# Editing a nanobody against mouse acyl-coenzyme A thioesterase 9

The starting design is a 113-residue nanobody modelled against helices and a neighbouring strand of a HotDog domain from mouse mitochondrial acyl-coenzyme A thioesterase 9. All structures and outcomes here are computed predictions, not measurements.

Target: SYIEVLLPLGTDPELRDKYVTVQNTVRFGRILEDLDSLGVLVCYMHNHNHSTKMSPLSIVTVLVDKIDMCKHSLSPEQDIKFTGHVSWVGNTSMEVKMKMFQLHNDEKYWPVLDATFVMVARDSE

Starting design: QVQLVESGGGLVQPGRSLRLSCAASGYTVEDYFNAWYRQAPGKQRELVASIGKYGAKAYADSVKGRFTISRDNGKNTVYLQMNSLKPEDTAVYYCNVLGRNYWGQGTQVTVSS

The two are predicted to dock like this:
């Protein structure tokens, strides 16, 4: 399973206000919340069991194995793209590889971050 | 307690537009990742679009550039604007709270000459 998320910091000022401080810095904590949600989404897309009303499984992030910031810093004014896919599947766990890109010179997306999240499916209490 | 009511489907000609609404109660749409799925006859339910807590949006490749997800936090409602509709968009469309198993009855969209 594979998914892309577009974050139009360059073209949507209302959305930009949600991710950028008044000091013109990117709120990385909000980025991490989005990556966590992307991990959950990718896991549910991988799990085909739940076709109707209910999923009995809770999916939680257990471990962020690696965050590797590439050589380009985050710009508060250029679009960001996230990608995610399942890279490994265990009995109750999944590894999700996530990447973040940012638009450079309004032309090409350059890599900014690689992250590996370990997600665990649990029965509801 | 959580209730999702989809509306706005119908029969339309190819190339036309529809706007789907998902009225939510029992939770605040702004606090969760919300999604639209669709299911055509004989096919698995597939993700169409999602919108995150801070407005981040995702789209299936087949609808990029044609569909737009949005929300109105004051009305606690999530929308799917569907432009340039094609016959392959024919399906029952469902809204969903990501990570929760709450689904409504769906709204039928039929794109046909």
């Amino acid at each position: 399973s594979y998914i892309e998320v577009l974050l139009p910091l360059g073209t949507d000022p209302e959305l930009r206000d949600k991710y950028v401080t008044v000091q013109n810095t990117v709120r990385f904590g909000r980025i991490l919340e989005d990556l966590d949600s992307l991990g959950v989404l990718v896991c549910y897309m991988h799990n085909h069991n739940h076709s109707t009303k209910m999923s009995p499984l809770s999916i939680v992030t257990v471990l962020v194995d690696k965050i590797d910031m590439c050589k380009h810093s985050l710009s508060p004014e250029q679009d960001i793209k996230f990608t995610g896919h399942v890279s490994w599947v265990g009995n109750t766990s999944m590894e999700v590889k996530m990447k973040m890109f940012q638009l450079h010179n309004d032309e090409k997306y350059w890599p900014v971050l690689d992250a590996t999240f370990v997600m665990v499916a649990r029965d509801s209490e | 307690q959580v209730q999702l009511v989809e509306s706005g489907g119908g029969l339309v000609q190819p190339g036309r537009s529809l706007r789907l609404s998902c009225a939510a109660s029992g939770y605040t749409v702004e606090d969760y990742f919300n999604a639209w799925y669709r299911q055509a006859p004989g096919k698995q339910r597939e993700l169409v679009a999602s919108i995150g807590k801070y407005g981040a949006k995702a789209y299936a490749d087949s609808v990029k550039g044609r569909f737009t997800i949005s929300r109105d936090n004051g009305k606690n409602t999530v929308y799917l604007q569907m432009n340039s509709l094609k016959p392959e968009d024919t399906a029952v469309y469902y809204c969903n709270v990501l990570g929760r198993n709450y689904w409504g009855q769906g709204t039928q969209v039929t794109v046909s000459s």

Numbering runs sequentially along each chain, not by an antibody scheme. In the binder's CDR2, Tyr54 lies against the target's Tyr19, Arg30 and Glu33 and hydrogen bonds to that glutamate, which also forms a salt bridge with binder Lys53. Along the target's strand, binder Lys57 pairs backbone to backbone with Leu6, Ala58 rests on Ile3 and Val5, and Lys64 forms a salt bridge with Glu4. On the helical face, binder Phe33 meets Ser37, Leu47 covers Leu41 and Met45, and Leu98 also reaches Leu41.

Each mutant is made from, and compared with, the best design so far, which we call the reference.

## Tyrosine 54 to tryptophan, glycine 99 to tyrosine

Binder Tyr54 sits among the target's Tyr19, Arg30 and Glu33, while Gly99 in CDR3 grazes target Tyr44. Predicted binding deteriorates sharply. The mutant has no reliable placement, so we cannot read its contacts. Tryptophan lacks the hydroxyl and both edits add bulk, so either could be responsible.

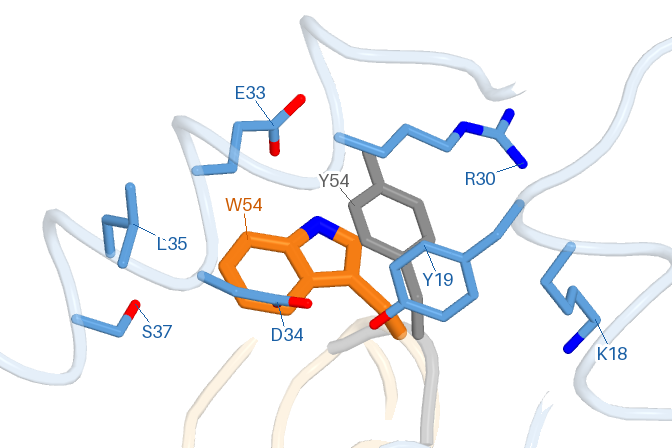
Tyrosine 54 to tryptophan, laid onto the reference pose near Tyr19, Arg30 and Glu33, with the old side chain gray, the new one orange and target residues blue. Throughout, dashed lines are the polar contacts of just the one model drawn; a bond that most other predictions lack is treated as absent in the text.

## Tyrosine 54 to asparagine, leucine 98 to threonine

These edits replace the ring beside target Glu33 and the CDR3 leucine on target Leu41. The prediction flags a large affinity loss, with no dependable pose. Both replacements are smaller and more polar, so they may leave hydrophobic surface uncovered.

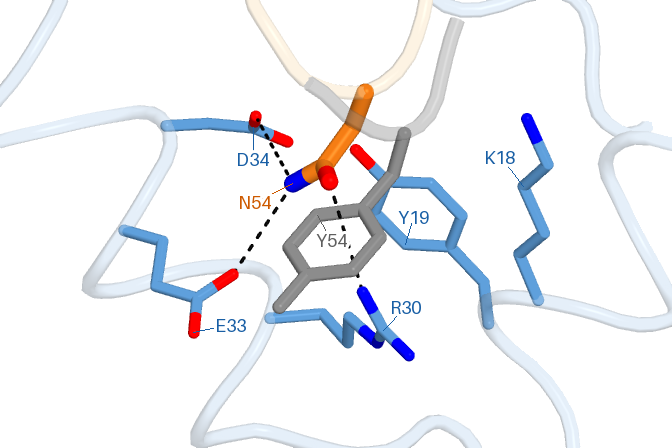
Tyrosine 54 to asparagine, with target Tyr19, Arg30 and Glu33.

## Tyrosine 54 to aspartate, leucine 98 to tryptophan

The same contacts, around target Glu33 and Leu41, are in play. The computed outlook is strongly negative, and the docking is uncertain. Aspartate would bring negative charge near Glu33, and tryptophan may crowd the helix.

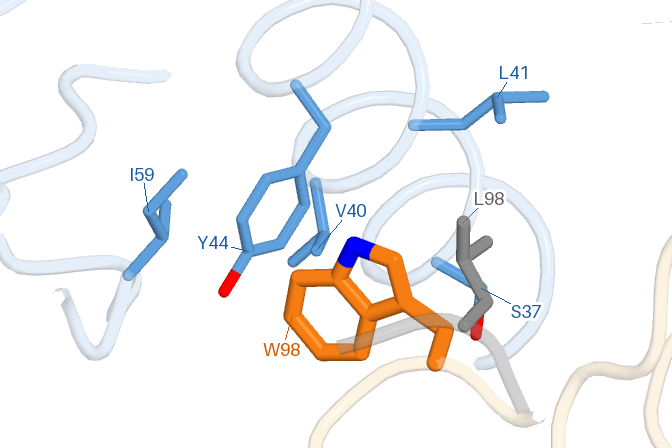
Leucine 98 to tryptophan, laid onto the reference pose near target Ser37, Val40, Leu41 and Tyr44.

## Tyrosine 54 to phenylalanine, asparagine 101 to histidine

Binder Tyr54 hydrogen bonds to target Glu33, and Asn101 in CDR3 just reaches target Ser55. Modelled binding falls steeply, without a trustworthy pose. Phenylalanine keeps the ring but drops the hydroxyl, which makes that bond a suspect, though the histidine may contribute.

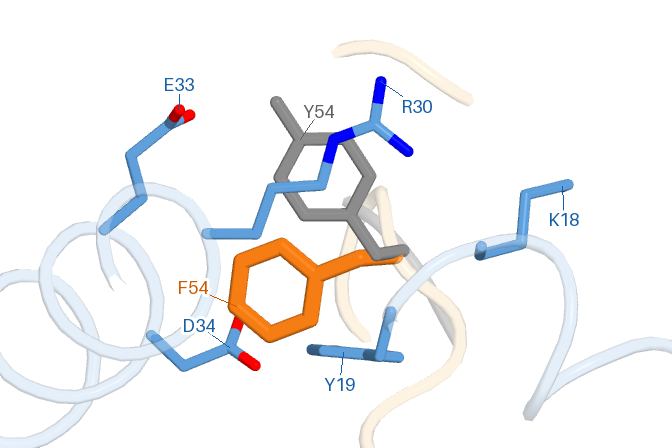
Tyrosine 54 to phenylalanine, laid onto the reference pose near target Tyr19, Arg30 and Glu33.

## Glycine 52 to threonine

Binder Gly52, in CDR2, makes no steady contact with the target. The prediction points to an affinity loss, and the placement becomes unreliable. Contacts do not explain this, but a branched side chain may distort the loop carrying Lys53 and Tyr54.

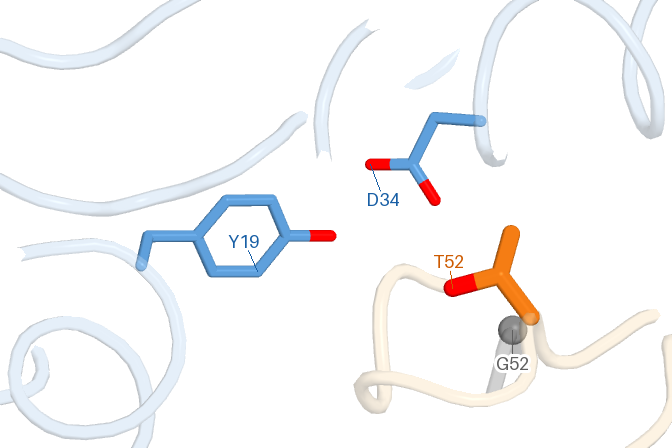
Glycine 52 to threonine, with target Tyr19 and Asp34.

## Alanine 58 to glycine

The methyl of binder Ala58 rests on the target's Ile3 and Val5. The predicted outlook is strongly positive, and this mutant becomes the reference.

Gly58 only brushes target residues 3 to 5, but the whole pose shifts. Binder Phe33 gains contact with Asp34, Ala35 settles on Leu41, and framework Tyr37 hydrogen bonds to the Leu41 backbone. The methyl was probably propping the binder away from a better seat on the helix.

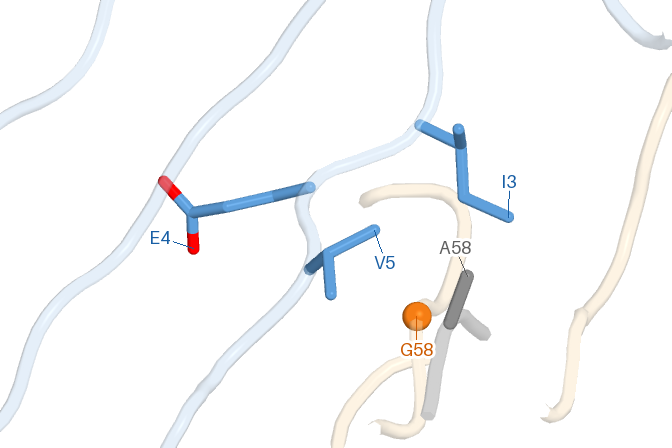
Alanine 58 to glycine, with target Ile3, Glu4 and Val5.

## Alanine 56 to phenylalanine, asparagine 101 to arginine

Binder Ala56 lightly touches the target's Val5, Leu7, Leu15, Tyr19 and Asp34. Asn101 now lies against target Tyr44 and Ser55, hydrogen bonding to the serine's backbone. Binding is predicted to worsen greatly, and no clear pose emerges. With so many neighbours, position 56 may lack room for a ring, and arginine may disrupt the backbone bond.

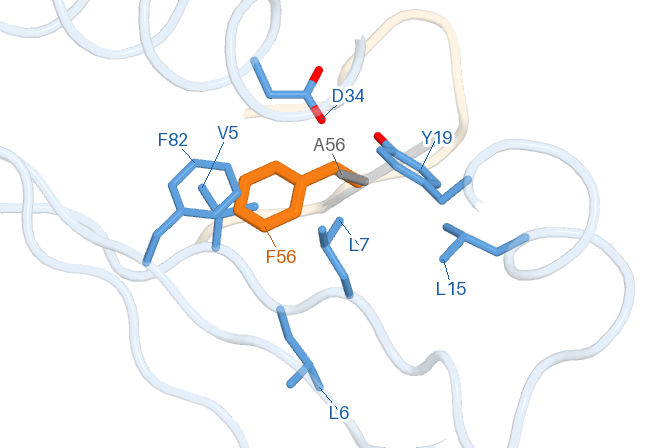
Alanine 56 to phenylalanine, laid onto the reference pose among target Val5, Leu7, Leu15, Tyr19 and Asp34.

## Glycine 58 to glutamine

Binder Gly58 skims the target's Ile3, Glu4 and Val5. The model signals a large affinity loss and cannot place the mutant reliably. With glycine ahead of both alanine and glutamine, the simplest inference is that there is little room here.

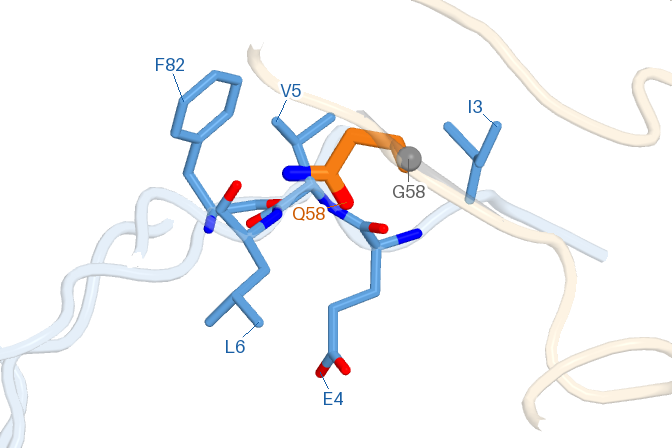
Glycine 58 to glutamine, laid onto the reference pose beside target Ile3, Glu4 and Val5.

## Glycine 55 to methionine, arginine 100 to valine

Both binder residues make only glancing contacts, Gly55 with target Leu15 and Arg100 with target Tyr44. The computed outlook is much poorer, with the pose unresolved. Such slight contacts explain little, though either edit could alter its loop's shape.

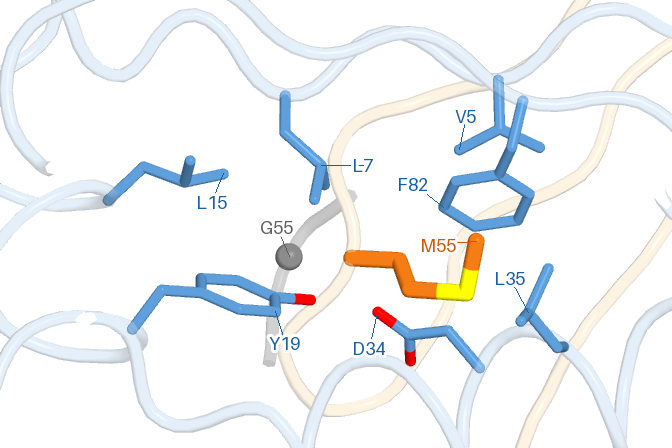
Glycine 55 to methionine, laid onto the reference pose near target Leu7, Leu15 and Tyr19.

## Leucine 98 to valine, glycine 99 to arginine

Binder Leu98 covers the target's Ser37, Val40 and Leu41, while Gly99 grazes Val40, Tyr44, Leu57 and Ser58. Predicted binding improves, and both edits pass into the reference.

Val98 keeps the leucine's partners, and Arg99 forms a salt bridge with target Asp36. Binder Arg45 also gains a hydrogen bond to His48, and Asn101 one to the backbone of target Leu57. The new charge pair is a plausible contributor, but neither edit is tested alone.

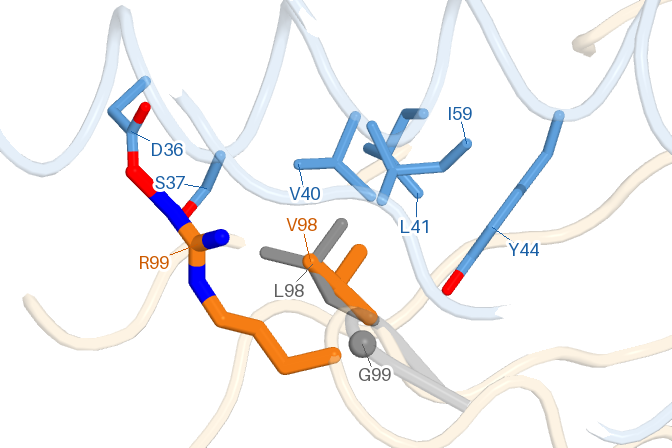
Leucine 98 to valine and glycine 99 to arginine, with target Asp36, Ser37, Val40 and Leu41.

## Valine 97 to isoleucine, asparagine 101 to serine

Binder Val97 has no steady partner, while Asn101 contacts target Leu57 and hydrogen bonds to the backbone there and at Ser55. The prediction suggests little change in affinity, so the reference stays.

Ile97 brushes target Tyr44, and Ser101 lies against it without the asparagine's bonds. Binder Gln44 gains a hydrogen bond to target His46, while Arg45 loses its bond to His48. The gains and losses may roughly cancel.

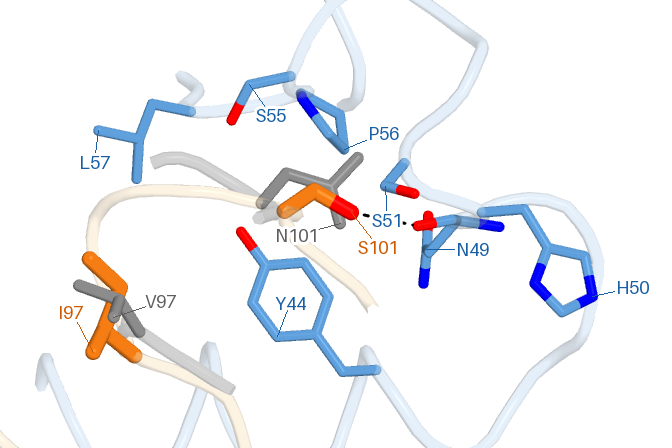
Valine 97 to isoleucine and asparagine 101 to serine, with target Tyr44, Ser55 and Leu57.

## Glycine 55 to leucine, valine 98 to isoleucine

Binder Gly55 is in faint contact with target Leu15, and Val98 sits on Ser37, Val40 and Leu41. The modelled outlook is negative.

Leu55 meets target Glu14, and Ile98 keeps the valine's partners while adding a hydrogen bond from its backbone to target Tyr44. However, binder Asn101 loses its bond to Leu57. That loss, or the poor match of a greasy leucine with a glutamate, may outweigh the additions.

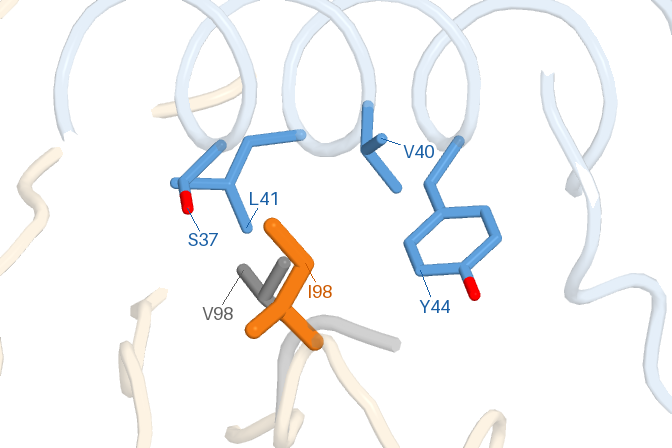
Valine 98 to isoleucine, with target Ser37, Val40, Leu41 and Tyr44.

## Tyrosine 54 to methionine, asparagine 101 to isoleucine

Both old residues make hydrogen bonds, Tyr54 to target Glu33 and Asn101 to the backbone of target Ser55 and Leu57. Predicted binding deteriorates markedly, and the docking is unsettled. Neither new side chain could maintain those bonds, which may account for it.

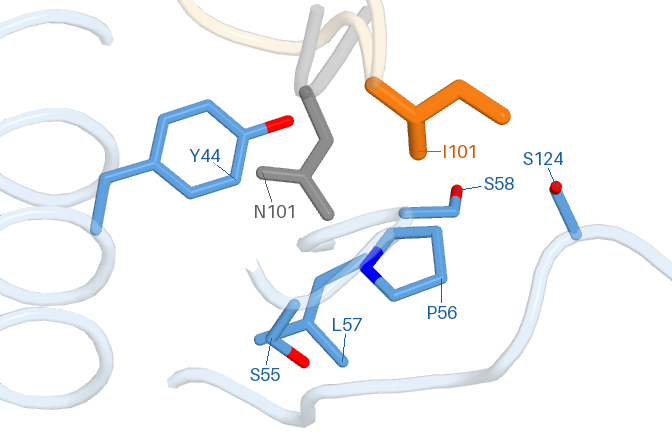
Asparagine 101 to isoleucine, with target Tyr44, Ser55, Pro56 and Leu57.

## Tyrosine 54 to methionine

Here only the ring against the target's Tyr19, Arg30 and Glu33 is replaced. The prediction warns of a large affinity loss, with no convincing pose. This edit is therefore damaging by itself, presumably because methionine offers neither a flat ring nor a hydroxyl.

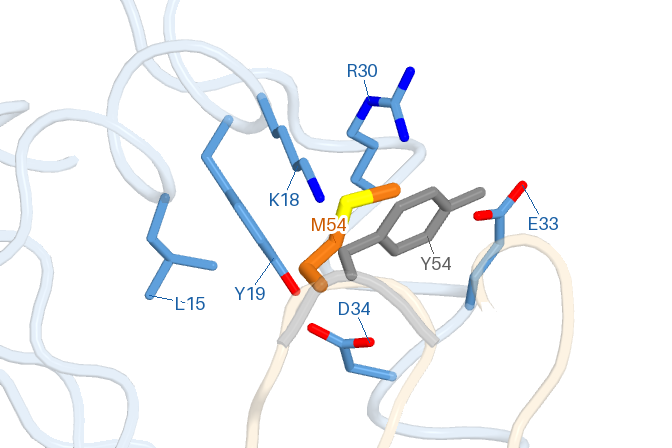
Tyrosine 54 to methionine, with target Tyr19, Arg30 and Glu33.

## Tyrosine 54 to phenylalanine, arginine 99 to threonine

Each old residue engages a target acid, Tyr54 by its hydrogen bond to Glu33 and Arg99 by its salt bridge with Asp36. The computed outlook is far worse.

Phe54 keeps the tyrosine's packing but not its hydrogen bond, and Thr99 rests on target Val40 with no salt bridge. The contacts gained with Gly58, made by binder Phe33, Ala35 and Tyr37, also disappear. Losing both polar links may unseat the binder, though we cannot apportion the effect.

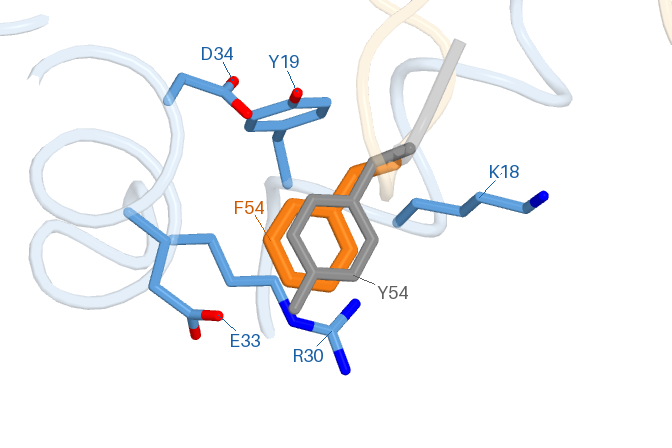
Tyrosine 54 to phenylalanine, with target Tyr19, Arg30, Glu33 and Asp34.

## Valine 98 to histidine, asparagine 101 to aspartate

Binder Val98 lies on the target's Ser37, Val40 and Leu41, and Asn101 holds the loop backbone at target Ser55 and Leu57. Binding is predicted to improve, and the reference takes both edits.

His98 keeps the helix contacts and hydrogen bonds through its backbone to target Tyr44. Asp101 gives up the loop bonds to lie against Tyr44 and Pro56. Framework Gln39 gains a hydrogen bond to target His48, and binder Leu47 trades Leu41 for Val42. Meanwhile binder Asn96 leaves Tyr44, and Arg99 loses its salt bridge. Ile98 made the same backbone bond in a poorer mutant, so the gain more likely reflects the overall rearrangement.

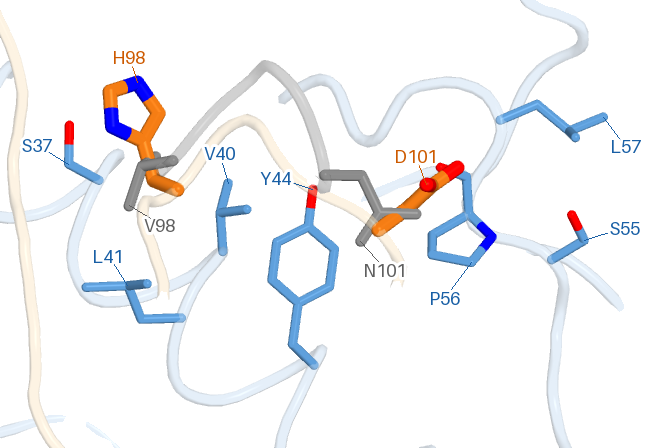
Valine 98 to histidine and asparagine 101 to aspartate, with target Val40, Leu41, Tyr44 and Pro56.

## Tyrosine 54 to methionine, alanine 56 to leucine

Binder Tyr54 retains its place by target Tyr19, Arg30 and Glu33, and Ala56 now rests on target Leu7. The model indicates a severe affinity loss and finds no reliable placement. Methionine alone was already damaging, so this says little about the leucine.

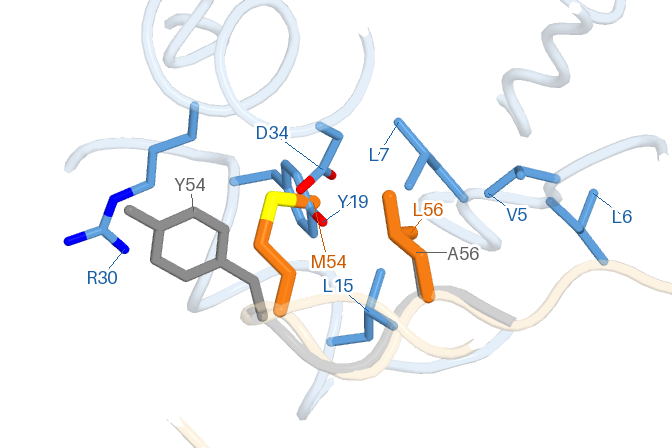
Tyrosine 54 to methionine and alanine 56 to leucine, laid onto the reference pose near target Leu7, Tyr19 and Arg30.

## The best design and what this target wants

The best design carries alanine 58 to glycine, leucine 98 to histidine, glycine 99 to arginine and asparagine 101 to aspartate. Its interface is modelled with confidence, and its predicted binding is far better than the start's.

Final design: QVQLVESGGGLVQPGRSLRLSCAASGYTVEDYFNAWYRQAPGKQRELVASIGKYGAKGYADSVKGRFTISRDNGKNTVYLQMNSLKPEDTAVYYCNVHRRDYWGQGTQVTVSS

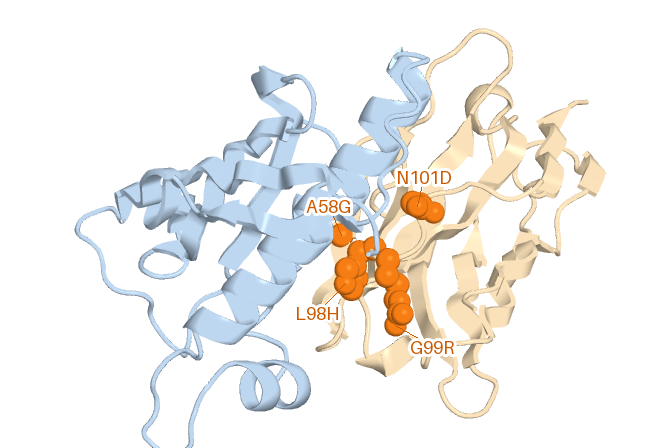
The final complex, with the target pale blue, the binder pale orange and side chains that differ from the start as orange spheres.

The predictions favor tyrosine at binder position 54, with its ring against the target's Tyr19 and Arg30 and its hydroxyl available to Glu33, which Lys53 also engages. Every mutant replacing it fares far worse, although only methionine is tested alone.

Along the target's strand they favor close backbone pairing, binder Lys57 with Leu6 and Tyr59 with Glu4, backed by the Lys64 salt bridge. Glycine is preferred at 58 and, over threonine, at 52. Bulk at 55 or 56 also looks best avoided, though that evidence comes from paired edits.

On the helical face they favor covering target Leu41 and Met45 with binder Phe33, Ala35, Tyr37 and Leu47, while framework Gln39 and Arg45 hydrogen bond to His48 and Trp103 lies against Tyr44 and His48. Position 98 accommodates leucine, valine or histidine over Ser37, Val40 and Leu41. Arginine at 99 can reach Asp36, although the best design does without that bridge. At 101, the better designs carry small polar residues near target Tyr44 and the loop around Pro56.

Overall, the predictions favor keeping the polar contacts to Glu33 and a compact CDR2 that lets the binder settle onto the helix, rather than adding large hydrophobic side chains.